# Mutating a minibinder against a Sneathiella SLT domain protein

The target was the transglycosylase SLT domain-containing protein from Sneathiella.

Target sequence: MIIQDLRELIVRPTLDALGMGGVTAENLVLGTGLVETGFRHLRQIRGPAIGFYQCEPATYRDILRYLERRPDLSARIAPLIAGEGMPDVSQLVWNLKFATAICRLHYWRKPGAIPDNIAGQAAYWKTHYNTALGRGTVEKYISCARPLTEGNYR

Starting binder sequence: MTKEEMIERVRKALGMTKKEAGTFLYILLVAKGLDPNYEYTEEEFEKILAELKRFYEEAANGLR

In silico complex, binder last:
Amino acid sequence: MIIQDLRELIVRPTLDALGMGGVTAENLVLGTGLVETGFRHLRQIRGPAIGFYQCEPATYRDILRYLERRPDLSARIAPLIAGEGMPDVSQLVWNLKFATAICRLHYWRKPGAIPDNIAGQAAYWKTHYNTALGRGTVEKYISCARPLTEGNYR
Amino acid sequence: MTKEEMIERVRKALGMTKKEAGTFLYILLVAKGLDPNYEYTEEEFEKILAELKRFYEEAANGLR
């Protein structure tokens, strides 16, 4: 249940606003949140990553460098940002739509199509998001993201 | 200059909403390694604004 609410209320609308949607992309983003935090906590116990998707500040700055060269995408993000003023990095902690957009943009910049199955997406996440230096494993991703293949109970 | 003053200058210069202006300004400042919370002088801000205009105008032409 909570996974389907996250998909319908947060992930799908966010990805559609970016023009980067579809069920395959929704599954990757949901799977990432599930393996990184289970959507249960906002801060890494050790290290600088923050939010449900565990985005590191250096990654965030690299994504903003990309957005500087893409004012079309920057305009699509603006409605997802809270408030009328200049945002700050703290929105990765408490603005789930903004955090979701940053997560999707991280993958958007990576080569190759998003795989259409959980095992392929686990490898895609490990390569592009968690990376060789990260502590996560393909097996952990598959275990945490299994509810996406079994429908959206819970 | 305050953040609000800078945002208003971007809003007027590019003819966009306040939210868009704040977003574009934030992205440019962070991308350049500049502090988005710093109160830039008029002279410093004019350079920032010129850069933002250039990116916006170039992208609009390239996207069309």
């Amino acid at each position: 249940m909570i996974i389907q609410d996250l998909r319908e209320l947060i992930v799908r609308p966010t990805l559609d606003a970016l023009g980067m949607g579809g069920v395959t992309a929704e599954n990757l983003v949901l799977g990432t949140g599930l393996v990184e935090t289970g959507f249960r906590h906002l801060r890494q116990i050790r290290g600088p990553a923050i939010g449900f998707y565990q985005c590191e500040p250096a990654t965030y700055r690299d994504i903003l460098r990309y957005l500087e060269r893409r004012p079309d995408l920057s305009a699509r993000i603006a409605p997802l940002i809270a408030g009328e003023g200049m945002p700050d990095v703290s929105q990765l902690v408490w603005n789930l739509k903004f955090a979701t957009a940053i997560c999707r943009l991280h993958y958007w910049r990576k080569p190759g199509a998003i795989p259409d199955n959980i095992a392929g997406q686990a490898a895609y996440w490990k390569t592009h998001y968690n990376t060789a230096l990260g502590r996560g494993t393909v097996e952990k991703y598959i275990s945490c993201a299994r509810p996406l293949t079994e429908g959206n109970y819970r | 200059m305050t953040k609000e003053e800078m945002i208003e200058r971007v809003r007027k210069a590019l003819g966009m909403t306040k939210k868009e202006a704040g977003t574009f300004l934030y992205i440019l400042l962070v991308a350049k390694g500049l502090d988005p919370n710093y109160e830039y002088t008029e002279e410093e801000f004019e350079k920032i604004l010129a850069e933002l205009k250039r990116f916006y105008e170039e992208a609009a032409n390239g996207l069309r």

Every structure and binding effect described here was computed rather than measured.

## Along the binder's second helix

Step 1 changed binder Lys19 to His, Glu20 to Asp, Ala31 to Met and Gly33 to Ser. Lys19 had touched target Ala78 and hydrogen-bonded to the backbone of Ile81 and Gly83, while Ala31 lay against target Arg65 and Glu68. The others made little contact. This form was predicted to grip the target far less tightly than its parent, meaning the best design so far. No reliable binding pose emerged, leaving the cause unresolved.

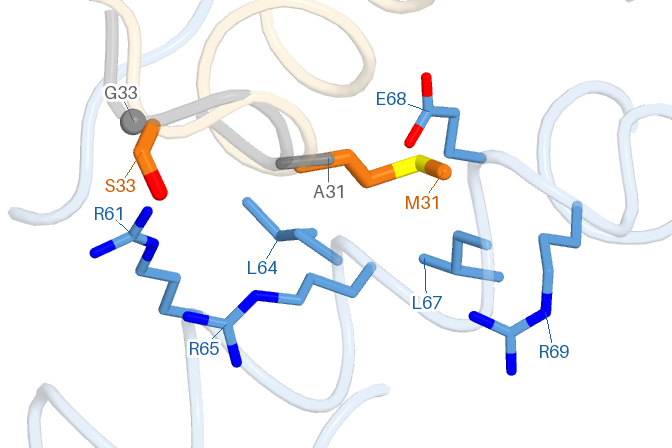
Ala31 to Met and Gly33 to Ser overlaid on the parent's pose near target Arg65 and Glu68, with old side chains gray, new ones orange and target residues blue. Only one of the repeated predictions is pictured each time, with dashes for its possible hydrogen bonds; a bond that most other predictions lack is treated as absent in the text.

Step 2 changed Ile27 to Lys, Ala31 to Tyr, Gly33 to Gln and Ala59 to Tyr in the starting binder. Ile27 had nestled among target Leu64, Leu67, Glu68 and Ser74, and Ala59 met target Pro71. With these mutations, the binder likely ranked far below the parent. It could not be placed with confidence, perhaps because of a charge among leucines or added bulk at position 31.

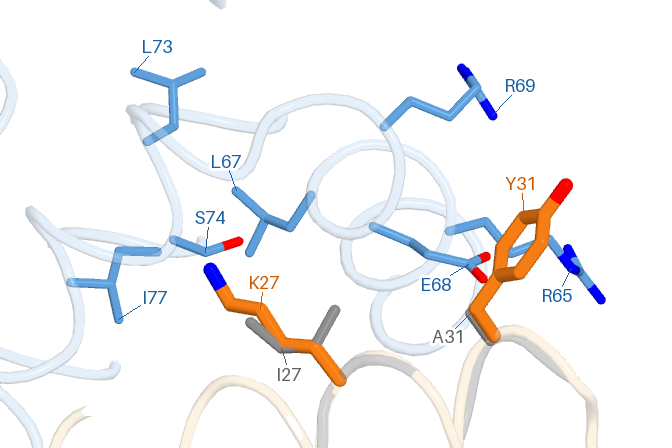
Ala31 to Tyr and Ile27 to Lys overlaid on the parent's pose near target Arg65, Leu67 and Glu68.

Step 3 changed binder Thr23 to Val, Phe24 to Tyr, Lys32 to Arg and Tyr56 to Leu. Thr23 had touched target Ala78 and Ile81, Phe24 lay on target Pro71, Ser74 and Ala75, and Lys32 formed a salt bridge with target Glu68. Tyr56 had no lasting partner. Applied to the parent, the set favored predicted binding and was carried forward. Val23 kept threonine's nonpolar partners, which plausibly preferred a methyl to a hydroxyl. Arg32 added packing to the salt bridge, while Tyr24 retained only target Ser74. No single mutation could be credited.

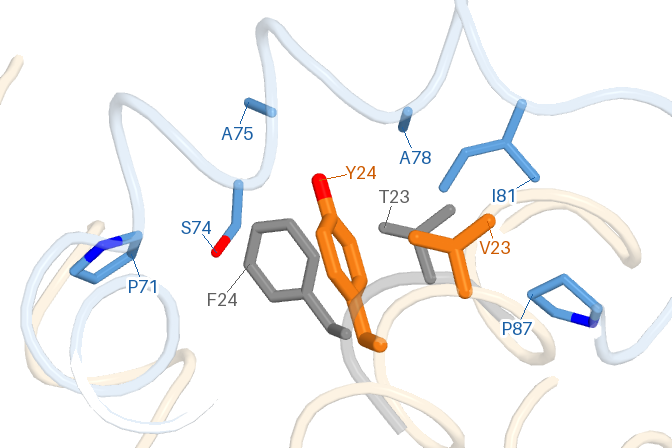
Thr23 to Val and Phe24 to Tyr beside target Pro71, Ser74, Ala78 and Ile81.

## The target's loop and neighboring helices

Step 4 changed binder Tyr26 to Met, Leu29 to Met, Arg32 to Phe and Ala59 to Tyr. Tyr26 had sat among target Tyr60, Leu64, Met86, Pro87 and Asp88, hydrogen-bonding to Tyr60 and the Val89 backbone. Leu29 also touched target Met86. The resulting binder was expected to hold on far less tightly. No dependable pose remained, possibly because both the tyrosine's bonds and the arginine's salt bridge were removed.

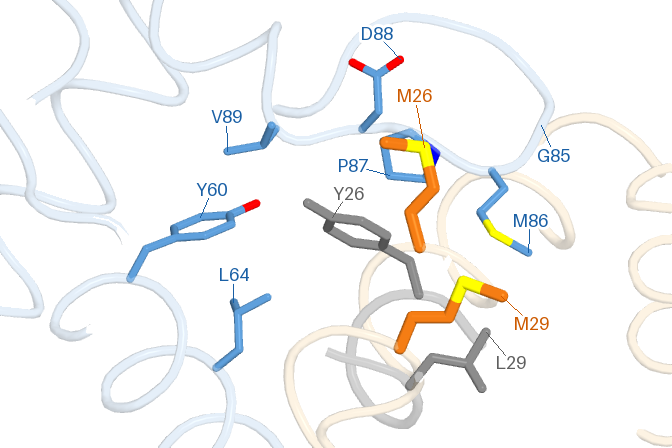
Tyr26 to Met and Leu29 to Met overlaid on the parent's pose near target Tyr60, Met86 and Val89.

Step 5 changed only binder Lys19 to Gly, at the residue that bonded to the backbone of target Ile81 and Gly83. With glycine, the binder ranked far below the parent in predicted binding. Gly19 merely grazed target Ala78, and new contacts from binder Glu20 and Tyr24 did not compensate. Lysine probably fastened the loop by reaching its carbonyl oxygens with a charged amine.

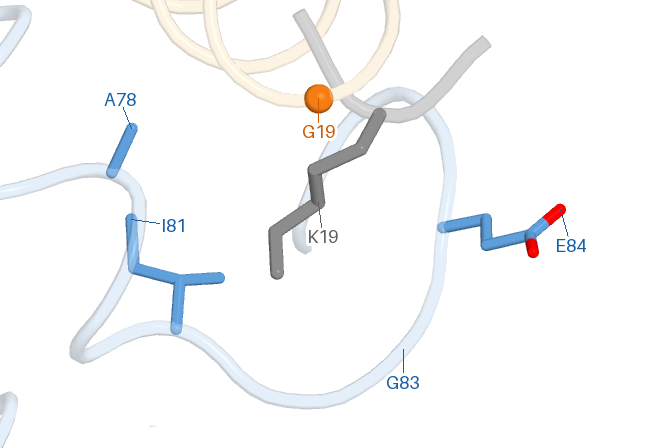
Lys19 to Gly beside target Ala78, Ile81, Gly83 and Glu84.

Step 6 changed binder Tyr26 to Phe, removing the hydroxyl from the side chain bonded to target Tyr60 and Val89. In the parent, this mutation disfavored computed binding. Phe26 rested on target Pro87, Asp88 and Val89, but lost the hydrogen bonds and its packing against Tyr60, Leu64 and Met86. The hydroxyl appeared to help seat the whole ring.

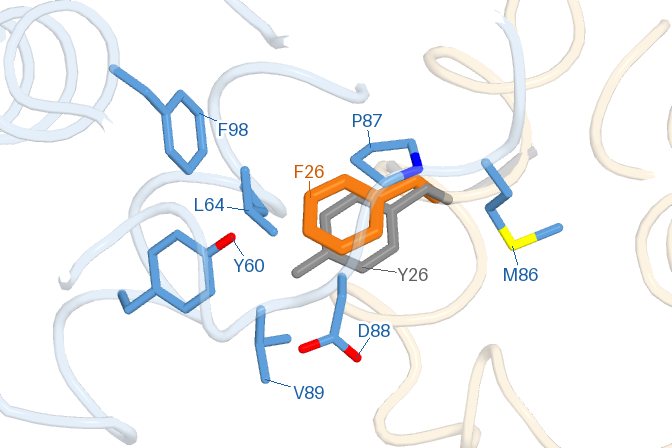
Tyr26 to Phe among target Tyr60, Pro87, Asp88 and Val89.

Step 7 changed binder Lys19 to Leu, Gly22 to Arg, Arg32 to Glu and Phe55 to Val. Lys19 had held the target loop, Gly22 skimmed it, Arg32 paired with target Glu68, and Phe55 touched target Glu68 and Pro71. This form was predicted to grip far more weakly and had no convincing pose. Leucine could not replace lysine's bonds, arginine may have crowded the loop, and glutamate may have repelled target Glu68.

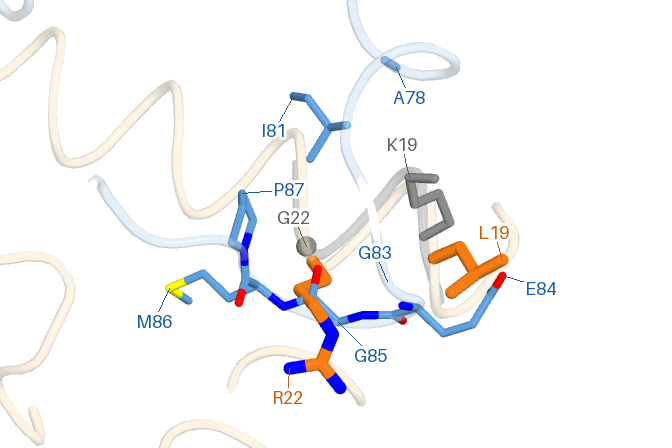
Lys19 to Leu and Gly22 to Arg overlaid on the parent's pose near target Ile81, Gly83 and Met86.

Step 8 changed binder Ala31 to Trp, where a methyl group had met target Arg65 and Glu68. With tryptophan, the binder likely ranked far below the parent. This mutation alone left no reliable pose, suggesting that the helices ran too close here for a large side chain. That reading also fitted the methionine and tyrosine of steps 1 and 2.

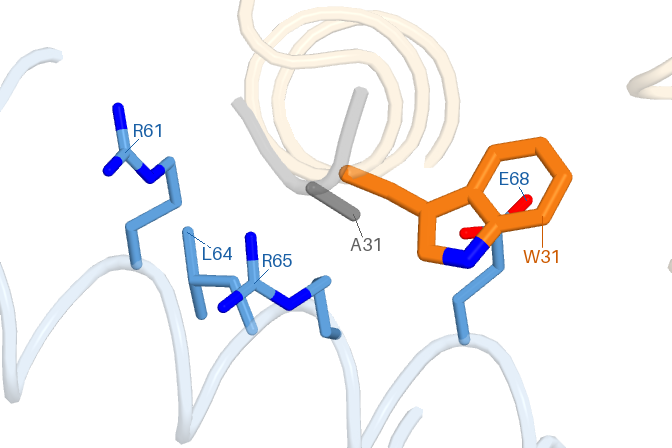
Ala31 to Trp overlaid on the parent's pose near target Arg61, Leu64, Arg65 and Glu68.

Step 9 changed binder Lys18 to Asp, Tyr26 to Phe and Leu63 to Arg. Lys18 had leaned on target Glu84, Tyr26 linked target Tyr60 and Val89, and Leu63 had no consistent contact. Together, the mutations disfavored predicted binding. Asp18 only brushed target Glu84, Arg63 found no partner, and Phe26 again lacked hydrogen bonds. Given step 6, the missing hydroxyl could have explained the decline.

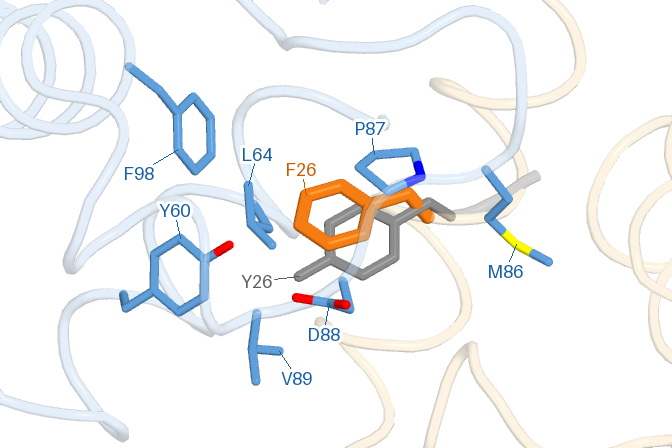
Tyr26 to Phe beside target Tyr60, Leu64, Pro87 and Val89.

Step 10 changed binder Lys19 to Thr, Tyr26 to Gln and Arg32 to His. The old residues had supplied hydrogen bonds to the target's loop, Tyr60 and Val89, and the salt bridge to its Glu68. This form's modelled grip was far weaker, with no trustworthy pose. The replacements were polar but shorter, and probably could not reach the same partners.

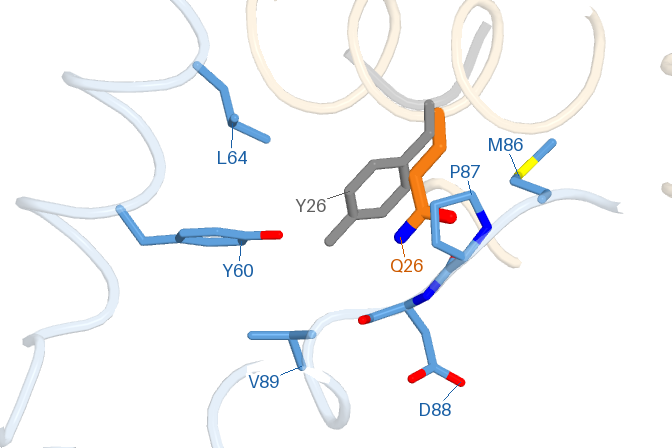
Tyr26 to Gln overlaid on the parent's pose near target Tyr60, Pro87 and Val89.

## The edges of the interface

Step 11 changed Phe55 to Ile on the binder's third helix, where the ring had touched target Glu68 and Pro71. With isoleucine, the binder likely ranked above the parent, which it replaced. Ile55 kept only target Glu68, but binder Tyr24 gained packing and a backbone hydrogen bond at target Pro71, and binder Ile27 regained target Leu64. The smaller residue may have let its neighbors settle closer.

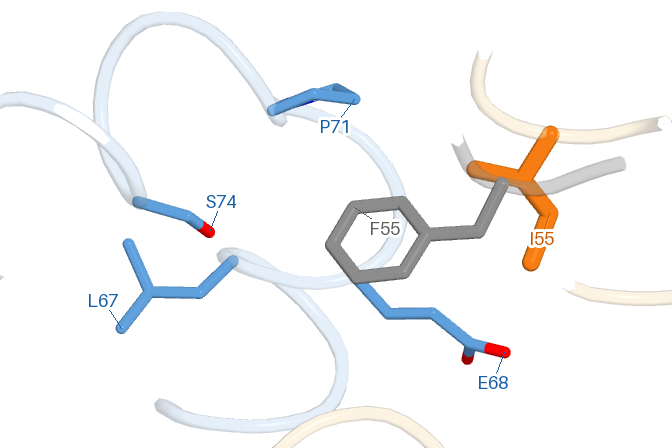
Phe55 to Ile beside target Leu67, Glu68, Pro71 and Ser74.

Step 12 changed binder Glu20 to Gln, at a position with no persistent target contact. Applied to the parent, it was about neutral for predicted binding and was not kept. Gln20 found no partner either, so the lost charge probably mattered little.

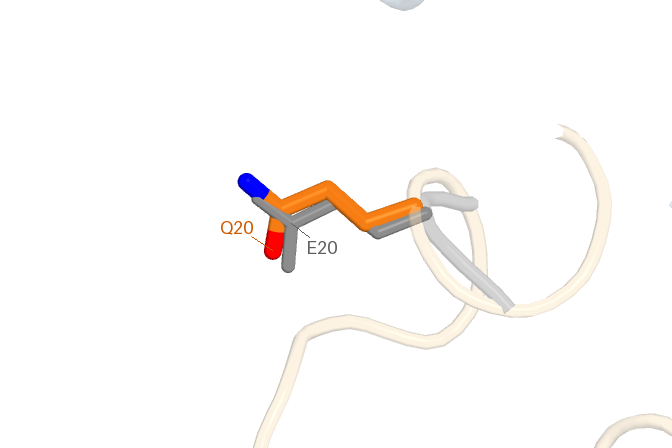
Glu20 to Gln, with no target residue near enough to be drawn.

Step 13 changed binder Lys18 to Pro, Glu20 to Gln and Gly22 to Ala. Lys18 had touched target Glu84, and Gly22 skimmed target Gly85, Met86 and Pro87. This form was predicted to grip more tightly and became the parent. Pro18 and Ala22 only grazed the loop, while binder Pro36 took over from Leu29 against target Met86, so the contacts did not clearly explain the gain. Alanine favors helices more than glycine does, and proline often suits a helix's start, so the second helix may have been steadier.

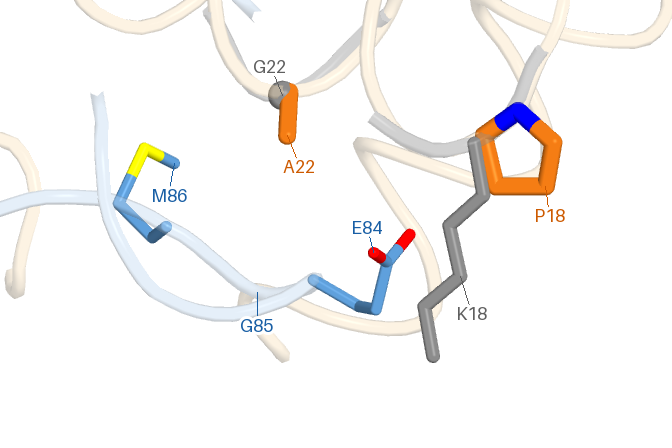
Gly22 to Ala and Lys18 to Pro beside target Glu84, Gly85 and Met86.

## Across the middle of the binding face

Step 14 changed binder Val23 to Thr, Leu25 to Met, Tyr26 to Phe and Leu28 to Arg. On the target, Val23 had met Ala78 and Ile81, Leu25 touched Met86, Tyr26 bonded to Tyr60 and Val89, and Leu28 grazed Glu68. With these mutations, the binder likely ranked far below the parent. Thr23 and Met25 kept the same partners, and Arg28 gained a salt bridge to target Glu68. That apparently could not offset the lost tyrosine bonds and a more polar position 23.

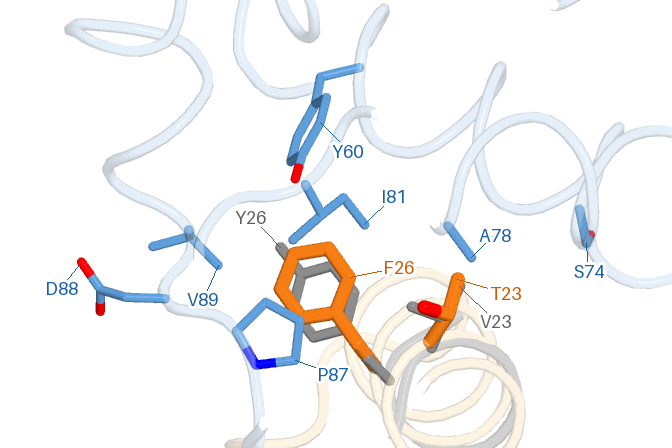
Tyr26 to Phe and Val23 to Thr near target Tyr60, Ala78, Ile81 and Pro87.

Step 15 changed binder Lys3 to Tyr, Leu28 to Gln, Leu29 to Tyr and Val30 to Met. Lys3 had rested on target Met86 and Val30 on target Leu64, while both leucines made only glancing contact. In the parent, the set strongly disfavored computed binding. Tyr3 and Met30 kept their partners, and hydrogen bonds appeared at target Arg61 and Ala75. However, binder Ile7 left the target loop and Tyr24 lost its bond to target Pro71. The added bulk may have shifted the binder.

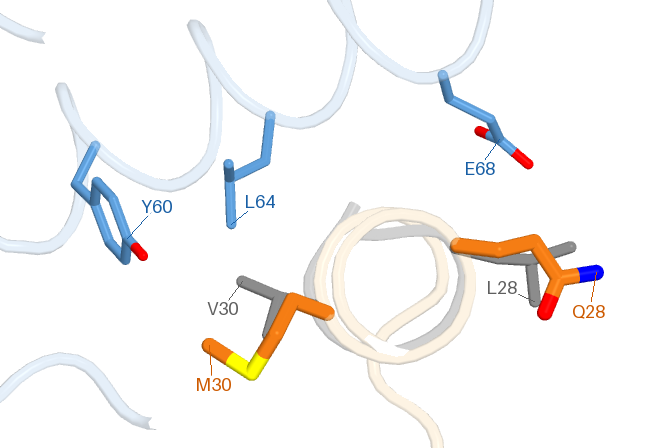
Val30 to Met and Leu28 to Gln near target Tyr60, Leu64 and Glu68.

Step 16 changed binder Tyr26 to Leu, Ile55 to Tyr and Leu56 to Val. Tyr26 had bridged target Tyr60 and Val89, Ile55 touched target Glu68, and Leu56 by now met target Pro71. This form was expected to grip far less tightly. Tyr55 gained a hydrogen bond to target Glu68 and Val56 kept its partner, but Leu26 reached only target Met86 and Pro87. The losses at position 26 probably outweighed any gain.

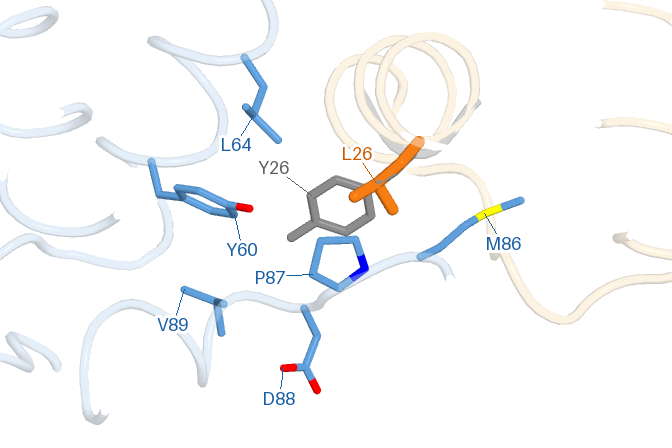
Tyr26 to Leu among target Tyr60, Met86, Pro87 and Val89.

Step 17 changed binder Tyr26 to Leu alone, between target Tyr60 and the loop. With leucine, the binder ranked far below the parent in predicted binding. Leu26 touched target Leu64, Met86 and Pro87 without hydrogen bonding, and binder Lys19 lost its bond to target Gly83. Phenylalanine had cost less in an earlier parent, suggesting that the ring mattered as well as the hydroxyl.

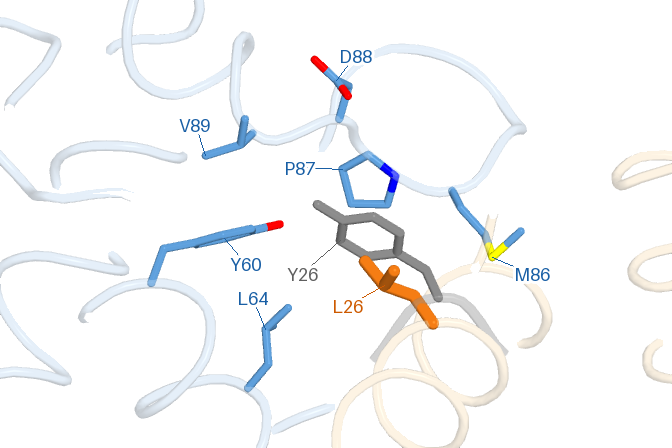
Tyr26 to Leu beside target Tyr60, Leu64, Met86 and Pro87.

Step 18 changed binder Val23 to Tyr, Ile27 to His, Ala31 to Glu and Arg32 to Tyr. Val23 and Ile27 had covered largely nonpolar target surface, Ala31 lay against target Arg65 and Glu68, and Arg32 paired with that glutamate. Applied to the parent, these mutations strongly disfavored predicted binding. No credible pose remained, and crowding, charge repulsion or the lost salt bridge could each have contributed.

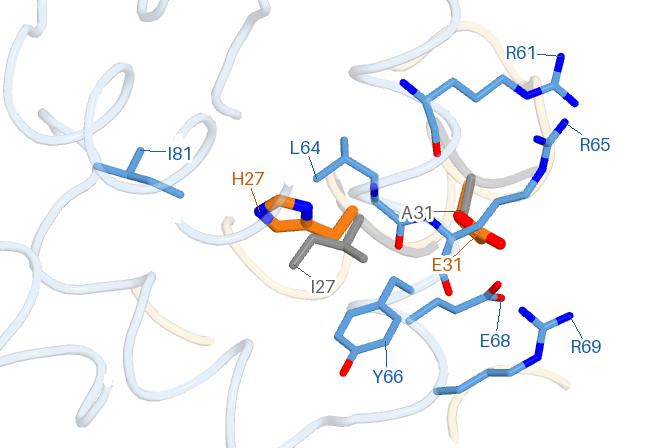
Ala31 to Glu and Ile27 to His overlaid on the parent's pose near target Leu64, Arg65 and Glu68.

## The whole interface

The best design came from step 13 and ranked far above the start in predicted binding, with a confidently modelled interface. It carried Lys18 to Pro, Glu20 to Gln, Gly22 to Ala, Thr23 to Val, Phe24 to Tyr, Lys32 to Arg, Phe55 to Ile and Tyr56 to Leu.

Final binder sequence: MTKEEMIERVRKALGMTPKQAAVYLYILLVARGLDPNYEYTEEEFEKILAELKRILEEAANGLR

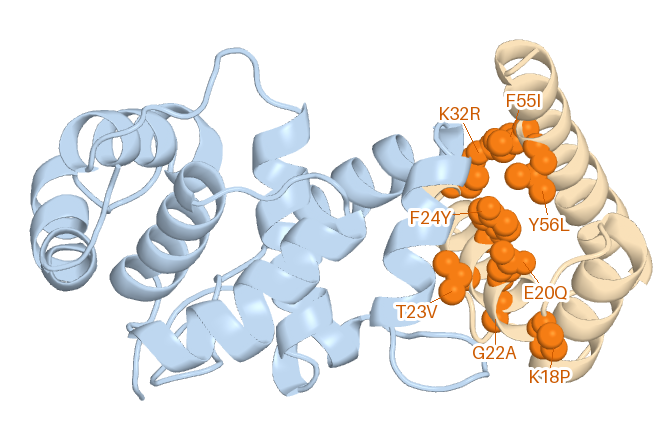
The final complex, with the target pale blue, the binder pale orange and side chains that differ from the start as orange spheres.

The predictions favored a binder anchored through its second helix. Single mutations gave the clearest evidence, supporting Lys19 to bond with the target loop's backbone, Tyr26 with both ring and hydroxyl at target Tyr60 and Val89, and a small Ala31 against the target helix. On the third helix, they favored isoleucine over phenylalanine at position 55.

Grouped mutations pointed more tentatively to nonpolar Val23 and Ile27 on the binder, a positive residue at position 32 facing target Glu68, and helix-supporting residues at positions 18 and 22. The predictions argued against shortening Lys19, replacing Tyr26 or adding bulk at position 31, and new polar contacts elsewhere never made up for losing either anchor.